# Shaping a minibinder's contact helix against a bacterial ferritin-like protein

The surface covered by the binder was a long, mostly helical face of a bacterial ferritin-like domain-containing protein. Acidic side chains, glutamines and arginines were spread across it, with a few hydrophobic patches between them and a loop along one edge. The binder, an 88-residue miniprotein, lay against this face with its second helix.

Target sequence: MPANSLNDLFRHGLGDIYDAEQQILAVLDQMETETADETIRNRVRKHRDETEQQIQNLERCFELLSAQAPRVQCAAIRGLRDEKRAFQQENPSEQALEVFNLDAANKTEHYEIASYRGLIDQARALGQDDIRRLLEQNLRQEEEMSRWIEEHQPQVLERMQGGTRPRR

Starting binder: QSPAERLDRFFRRLRRILRKLLRRLLRALRKLRRALSSSSSSSSQTASKITDLIFDLYDAFREFRYDYLNVIVEEKKEEEEEDDDDDR

Predicted starting complex, target first:
Amino acid sequence: MPANSLNDLFRHGLGDIYDAEQQILAVLDQMETETADETIRNRVRKHRDETEQQIQNLERCFELLSAQAPRVQCAAIRGLRDEKRAFQQENPSEQALEVFNLDAANKTEHYEIASYRGLIDQARALGQDDIRRLLEQNLRQEEEMSRWIEEHQPQVLERMQGGTRPRR
Amino acid sequence: QSPAERLDRFFRRLRRILRKLLRRLLRALRKLRRALSSSSSSSSQTASKITDLIFDLYDAFREFRYDYLNVIVEEKKEEEEEDDDDDR
Repeated sequence: MPANSLNDLFRHGLGDIYDAEQQILAVLDQMETETADETIRNRVRKHRDETEQQIQNLERCFELLSAQAPRVQCAAIRGLRDEKRAFQQENPSEQALEVFNLDAANKTEHYEIASYRGLIDQARALGQDDIRRLLEQNLRQEEEMSRWIEEHQPQVLERMQGGTRPRR
Repeated sequence: QSPAERLDRFFRRLRRILRKLLRRLLRALRKLRRALSSSSSSSSQTASKITDLIFDLYDAFREFRYDYLNVIVEEKKEEEEEDDDDDR
């Protein structure tokens, strides 16, 4: 259904990110099982728990609106999920999978950051202060995860590059 | 409606969505069992089938979350309507 009011657009956007976070939760669980590096695995596990909290926050948003969550399917995250499933089926090396997963995770975080910022602006325009605060909690966690990924990407890339170099 | 009737309605709704969840979980497990019976024993193919199970389980729980949230919202709306009727 097309969204013809700001309230309708807002509910649709909440439904979109709600679906996205549930898909992301599954991707994080799968990433945890694939990650050999303990530091990365522990951060992924922490973010999985954060994502469950974010889902609860979004459910609280629908309760505050006294509205059912629309059954929106987030195509962007579905696409990233499909790409990850396809890549794993190519039997990548451990190092290649680490690089792929961390890069895909950061793409996912940037999608979520953009989505939450837009929803926060809409909540503000609608005077939905309690919902805005819940969305800001979610945004902060996504920003923290993105910063963490970007800080740790160089070491993952170095491992893959060093693993393929001839010894001197 | 009385507190007992509200509880009975909620319980019927909850039972219905729990049955849906169980069916989806059983479907996912049967799918995995069939996939493992037909695949080679390579660790890579097994990992891919476990990945499929993980996604199937989360899809089942995703549907349950929608159903449960809808039950909670509907119960809140019906309670508000019943209270308005009683005030008249």

All structures and outcomes here were computed rather than measured, so every effect on binding is a prediction. Each trial applied one or more swaps to the incumbent, the best design up to that point, and was compared with it.

## Trial 1: Ser44→Thr/Arg62→Lys/Leu69→Glu

Ser44→Thr/Arg62→Lys/Leu69→Glu gave a large predicted loss. In the starting binder, Ser44 hydrogen-bonded to target Asn91, while Arg62 formed a salt bridge with target Asp19 and rested against Gln22. Binder Leu69 lay on the target's Glu59 and Phe62.

The variant could not be placed reliably, so there were no new contacts to inspect. The first two swaps were conservative, whereas Glu69 would have brought a negative charge up to an acid and an aromatic ring. That made it the likeliest culprit, although it was not tested alone.

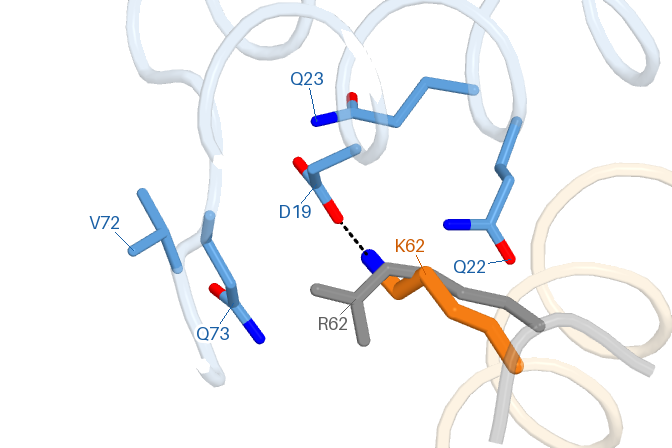
Binder Arg62→Lys near target Asp19, Gln22 and Gln23, with the old side chain in gray, the new one in orange and target residues in blue. Each close-up shows one of several predicted models, with close polar atoms joined by dashes; some don't hold up in repeat predictions, and the text doesn't count them.

## Trial 2: Arg65→Leu/Val73→Leu/Lys76→Tyr

A large predicted loss came with Arg65→Leu/Val73→Leu/Lys76→Tyr. Binder Arg65 had leaned on target Gln22, Val73 had touched target Ala67, and Lys76 had hydrogen-bonded to the backbone of target Glu63.

Again the model found no dependable arrangement. Removing two positive charges along a stretch of target rich in acids may have been responsible, but the extra bulk at position 73 could not be ruled out.

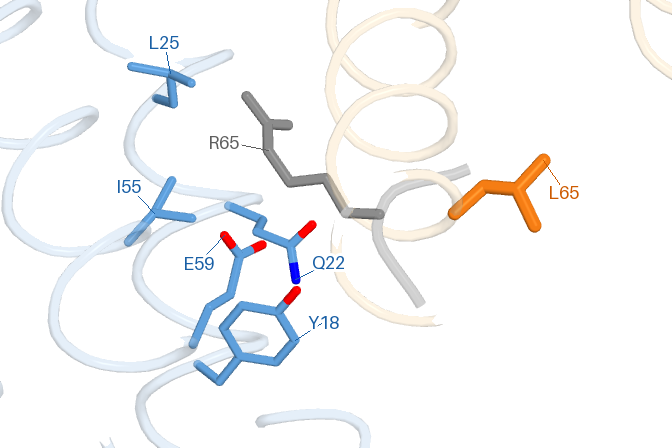
Binder Arg65→Leu, overlaid on the earlier design's pose, with target Tyr18, Gln22, Ile55 and Glu59.

## Trial 3: Tyr58→Phe

Tyr58→Phe produced a predicted loss. The binder's tyrosine had covered target Leu25, Ala26 and Asp29 and hydrogen-bonded to Arg48. Phenylalanine, the same ring without its hydroxyl, kept Ala26 and Asp29 but lost Leu25 and the bond to Arg48.

Nearby, binder Ser44 let go of target Asn91, and Thr51 lost its contact with target Gln30 and its hydrogen bond to Gln88. The hydroxyl seemed to help seat this end of the helix in the starting design.

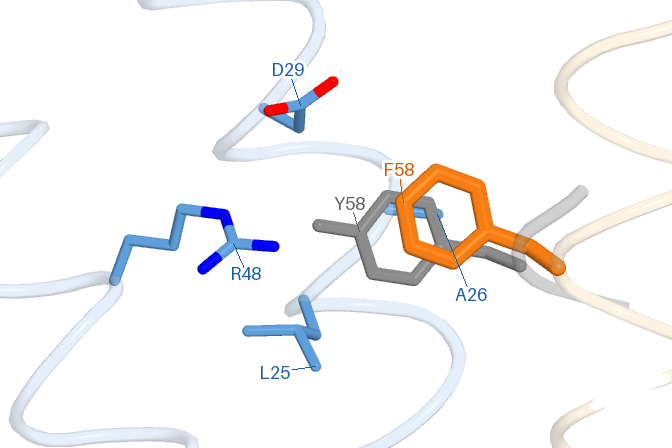
Binder Tyr58→Phe beside target Leu25, Ala26, Asp29 and Arg48.

## Trial 4: Asp52→Tyr/Tyr58→Leu/Arg62→Lys

The result of Asp52→Tyr/Tyr58→Leu/Arg62→Lys was a predicted loss. Binder Asp52 had formed a salt bridge with target Arg85, and neither Tyr52 nor Leu58 found a lasting partner. The Ser44 and Thr51 contacts lost in trial 3 went again, though binder Ile72 picked up target Glu63.

Lys62 preserved the salt bridge to target Asp19 and the contact with Gln22, so the damage probably came from the other two swaps.

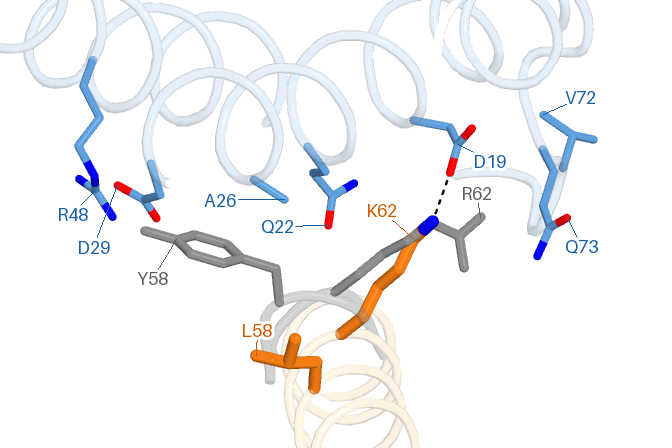
Binder Arg62→Lys and Tyr58→Leu with target Asp19, Gln22, Ala26, Asp29 and Arg48.

## Trial 5: Tyr58→Asp

Tyr58→Asp led to a predicted loss. The short aspartate only grazed target Ala26, giving up the ring's coverage and the hydrogen bond to Arg48, and its charge was presumably a poor match for nearby target Asp29.

The same Ser44 and Thr51 contacts disappeared. Binder Val73 gained a contact with target Glu63, but binder Lys20 came close to the like-charged target Arg71. The starting design remained the incumbent.

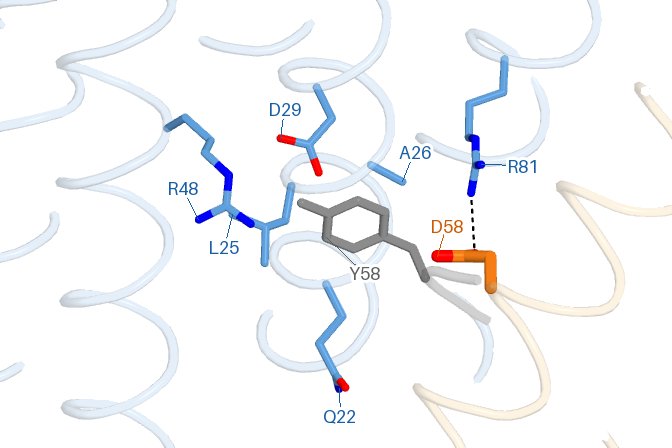
Binder Tyr58→Asp among target Leu25, Ala26, Asp29 and Arg48.

## Trial 6: Phe55→Tyr

Phe55→Tyr brought a predicted gain. The binder's phenylalanine had sat among target Ala26, Val27, Arg81 and Arg85. Tyrosine kept Ala26 and Arg81, traded the others for Gln30, and hydrogen-bonded to that glutamine. A ring with a polar tip plausibly suited a patch that was hydrophobic in the middle and polar at the rim.

The hydrogen bonds from binder Ser44 and Thr51 vanished here too, suggesting that their absence alone did not explain the earlier losses. This variant became the incumbent.

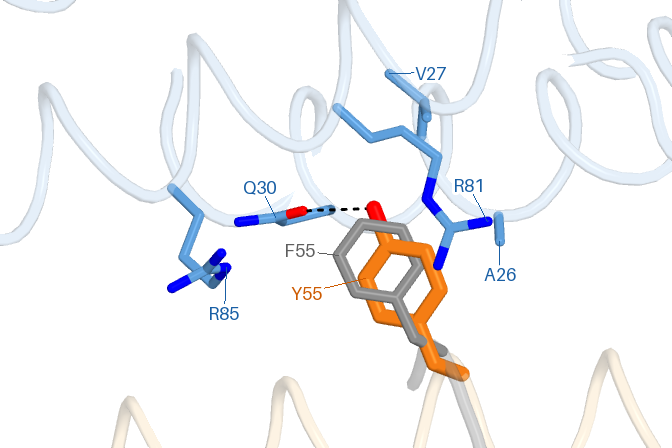
Binder Phe55→Tyr with target Ala26, Val27, Gln30, Arg81 and Arg85.

## Trial 7: Arg65→Met

With Arg65→Met, the design suffered a large predicted loss. In the new incumbent, binder Arg65 formed salt bridges with target Glu52 and Glu59 and lay against Ile55. Methionine offered a long, flexible chain without the charge, and merely touched Glu59.

The binder shifted. Its Arg19 and Arg23 took over the salt bridges to target Glu59 and Glu52, respectively, while Tyr55 came away from target Arg81 and Tyr58 from target Asp29. This single swap suggested that a positive charge at position 65 held the helix in register, which also fitted trial 2.

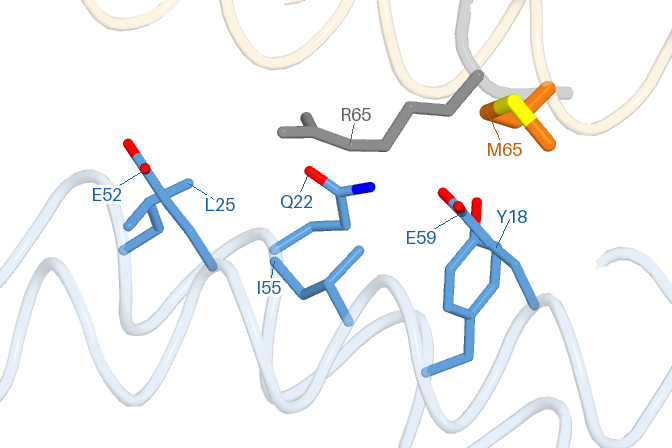
Binder Arg65→Met facing target Glu52, Ile55 and Glu59.

## Trial 8: Ile54→Met/Glu63→Pro/Tyr66→Phe

Ile54→Met/Glu63→Pro/Tyr66→Phe ended in a large predicted loss. Binder Ile54 had only brushed the target around Ala26 and Gln30. Binder Glu63 had formed a salt bridge with target Arg71, and Tyr66 had nestled against target Tyr18, Ala69 and Arg71.

No trustworthy complex emerged. Proline was the main suspect, since it removed the acid facing Arg71 and, lacking a backbone NH, tends to disrupt a helix.

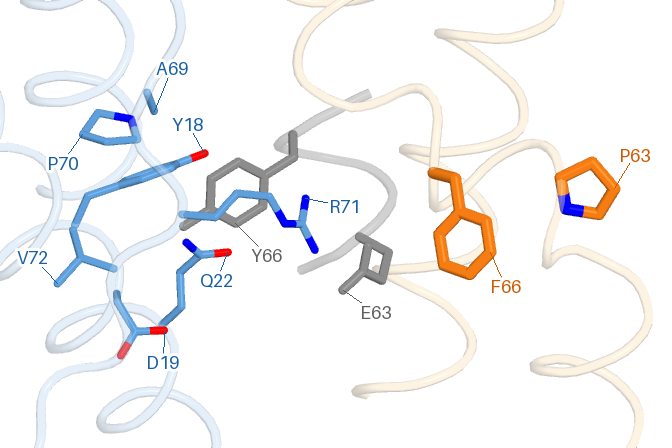
Binder Tyr66→Phe and Glu63→Pro, overlaid on the earlier design's pose, with target Tyr18, Ala69 and Arg71.

## Trial 9: Ile50→Leu/Arg62→Thr/Tyr66→Phe

Ile50→Leu/Arg62→Thr/Tyr66→Phe yielded a predicted gain. Binder position 50 had no regular contact before or after. Thr62 kept target Gln22 and gave up the salt bridge to Asp19, but also removed a positive charge from beside target Arg71. Phe66 retained the tyrosine's partners and added target Asp19.

Elsewhere, binder Asp59 gained salt bridges to target Arg78 and Arg81, although Lys20 approached Arg71. Less repulsion at position 62 and a closer fit at 66 may have outweighed the missing salt bridge, but no swap could be credited individually. Phe66 was at least tolerated, strengthening the case against proline in trial 8. All three swaps were carried forward.

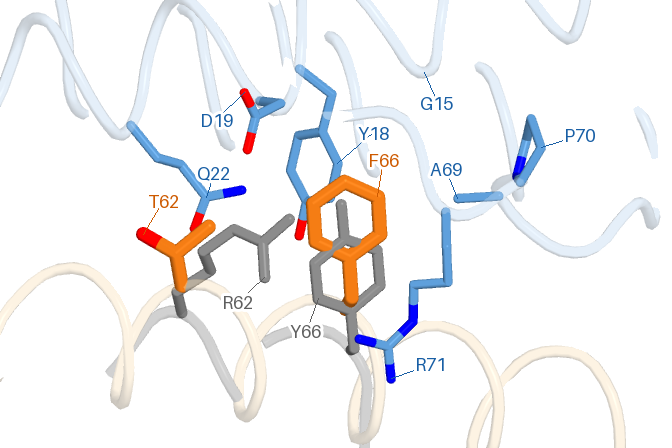
Binder Tyr66→Phe and Arg62→Thr with target Tyr18, Asp19, Gln22, Ala69 and Arg71.

## Trial 10: Glu5→Ala/Tyr58→Ala/Glu74→Gln

Glu5→Ala/Tyr58→Ala/Glu74→Gln left predicted binding about the same. Binder position 5, on the first helix, had no settled target contact, and position 74 skimmed target Gln68 either way. Tyr58 by now rested on target Ala26 and hydrogen-bonded to Asp29, whereas alanine scarcely reached Gln23 and Ala26.

Binder Tyr55 lost target Ala26, but Thr51 and Asp59 gained hydrogen bonds to target Gln30 and Gln23, respectively, and Thr62 reached target Asp19. These adjustments may have offset the missing ring. The swaps were not kept.

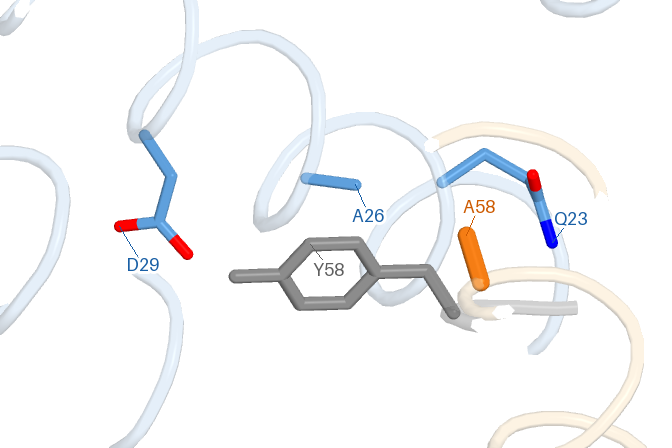
Binder Tyr58→Ala near target Gln23, Ala26 and Asp29.

## Trial 11: Ile54→Tyr

A predicted gain followed Ile54→Tyr. The binder's isoleucine had no persistent contact in the incumbent. Tyrosine lay against target Ala26 and Gln30 and hydrogen-bonded to the backbone of both.

The longer side chain apparently spanned a gap that isoleucine could not, adding both surface contact and polar anchoring beside Tyr55. This design became the incumbent.

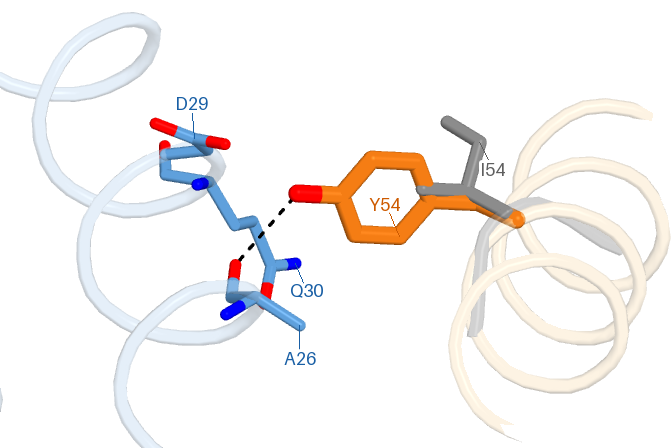
Binder Ile54→Tyr alongside target Ala26, Asp29 and Gln30.

## Trial 12: Tyr58→Ala

Tyr58→Ala on its own made no appreciable predicted difference. Alanine lost the hydrogen bond to target Asp29 and kept only a glancing contact with Ala26. Binder Tyr54 took over Asp29, touching it and hydrogen-bonding to it at the cost of its backbone bonds. Tyr55 gained target Arg85 but lost its hydrogen bond to Gln30.

The importance of Tyr58 seemed to depend on context. Replacing it had hurt in the starting design, where it reached target Arg48, but the later designs lacked that bond and their neighboring residues could compensate. Alanine was never tried in the starting design, so this remained an inference. The incumbent kept Tyr58.

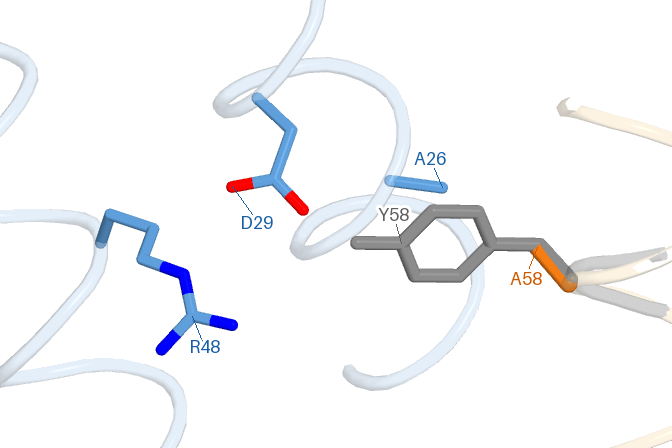
Binder Tyr58→Ala with target Ala26, Asp29 and Arg48.

## Trial 13: Asn70→Leu

Asn70→Leu caused a large predicted loss. Binder Asn70 had touched Gln68 and Ala69 in the target's loop and hydrogen-bonded to the Ala69 backbone. With leucine, the binder's placement became uncertain.

Leucine is similar in size, but its side chain cannot hydrogen-bond. The loop's exposed backbone probably needed a polar partner.

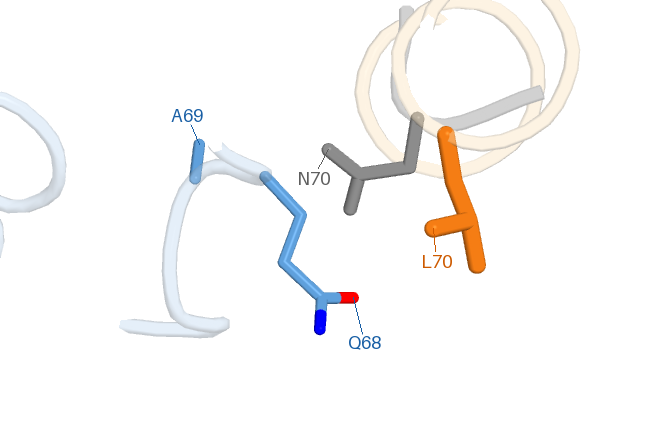
Binder Asn70→Leu next to target Gln68 and Ala69.

## Trial 14: Asp59→Glu/Arg65→Phe/Glu74→Arg

For Asp59→Glu/Arg65→Phe/Glu74→Arg, the outcome was a large predicted loss. Binder Asp59 had paired with target Arg81, and Glu74 had been marginal at target Gln68. Arg65 had formed salt bridges with target Glu52 and Glu59, lain against Gln22 and Ile55, and made a backbone hydrogen bond with Tyr18.

The variant had no credible docked structure. Given trial 7, losing Arg65 could have been enough, so little was learned about the other two swaps.

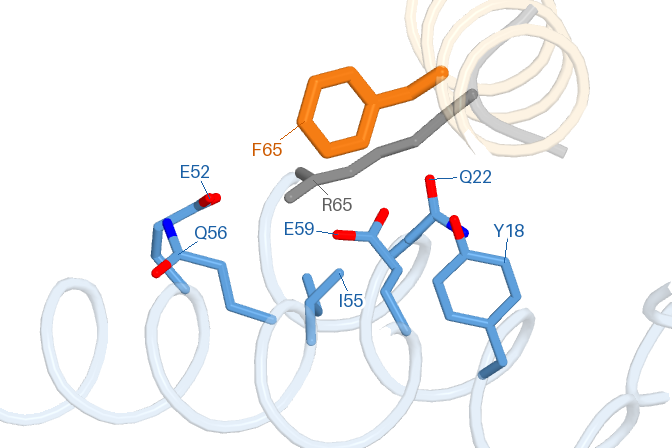
Binder Arg65→Phe, overlaid on the earlier design's pose, with target Tyr18, Gln22, Glu52, Ile55 and Glu59.

## Trial 15: Thr62→Asp

Thr62→Asp resulted in a large predicted loss. The binder's threonine had rested on target Gln22, and with aspartate the model could not settle on a binding mode.

Arginine and lysine here had both paired with target Asp19, so an acid probably faced repulsion from that residue. Target Arg71, though nearby, apparently did not make up for it.

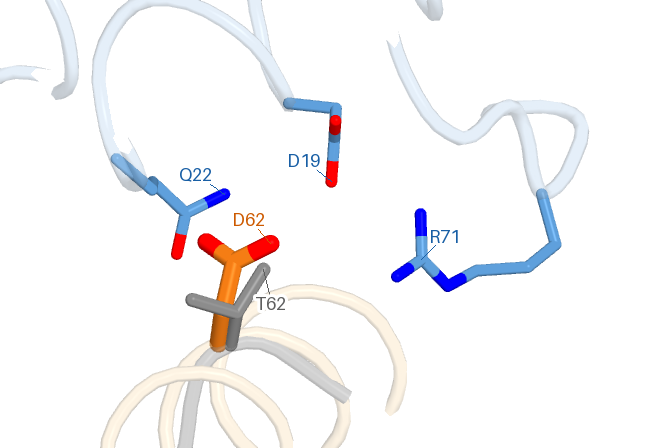
Binder Thr62→Asp, overlaid on the earlier design's pose, with target Asp19, Gln22 and Arg71.

## The best design and what the target wanted

The best design came from trial 11 and carried Ile50→Leu/Ile54→Tyr/Phe55→Tyr/Arg62→Thr/Tyr66→Phe. It showed a large predicted gain over the start, with a confidently modeled interface.

Final binder: QSPAERLDRFFRRLRRILRKLLRRLLRALRKLRRALSSSSSSSSQTASKLTDLYYDLYDAFTEFRFDYLNVIVEEKKEEEEEDDDDDR

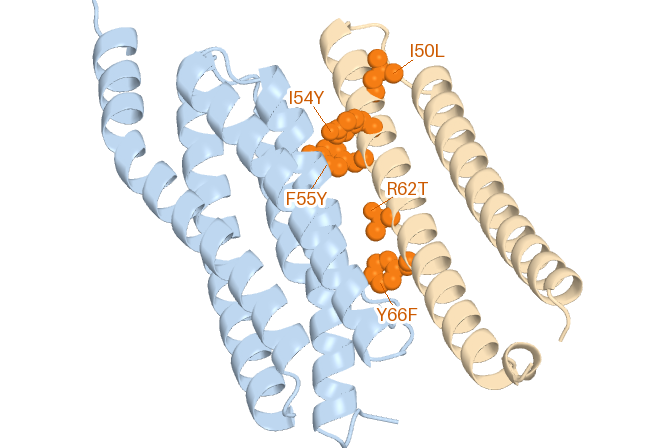
The whole final complex, with the target in pale blue, the binder in pale orange and the side chains that differ from the start as orange spheres.

The predictions favored tyrosines at binder positions 54 and 55, where rings could cover target Ala26 and Gln30 while also hydrogen-bonding. They favored arginine at 65, facing target Glu52 and Glu59, and asparagine at 70, against the loop backbone. Single swaps supported each of these choices. Tyr58 mattered early but could later give way to alanine.

Less directly, the models supported a small neutral residue at binder position 62 together with phenylalanine at 66, and hydrophobic residues at 69 and 73, near target Phe62 and Ala67. Acids at binder positions 52, 59 and 63 matched target Arg85, Arg81 and Arg71, respectively.

The predictions argued against hydrophobic replacements at binder positions 65 and 70 and against aspartate at 62 or, in the starting design, at 58. On evidence from combined swaps only, they also argued against an acid at 69 and proline within the contact helix.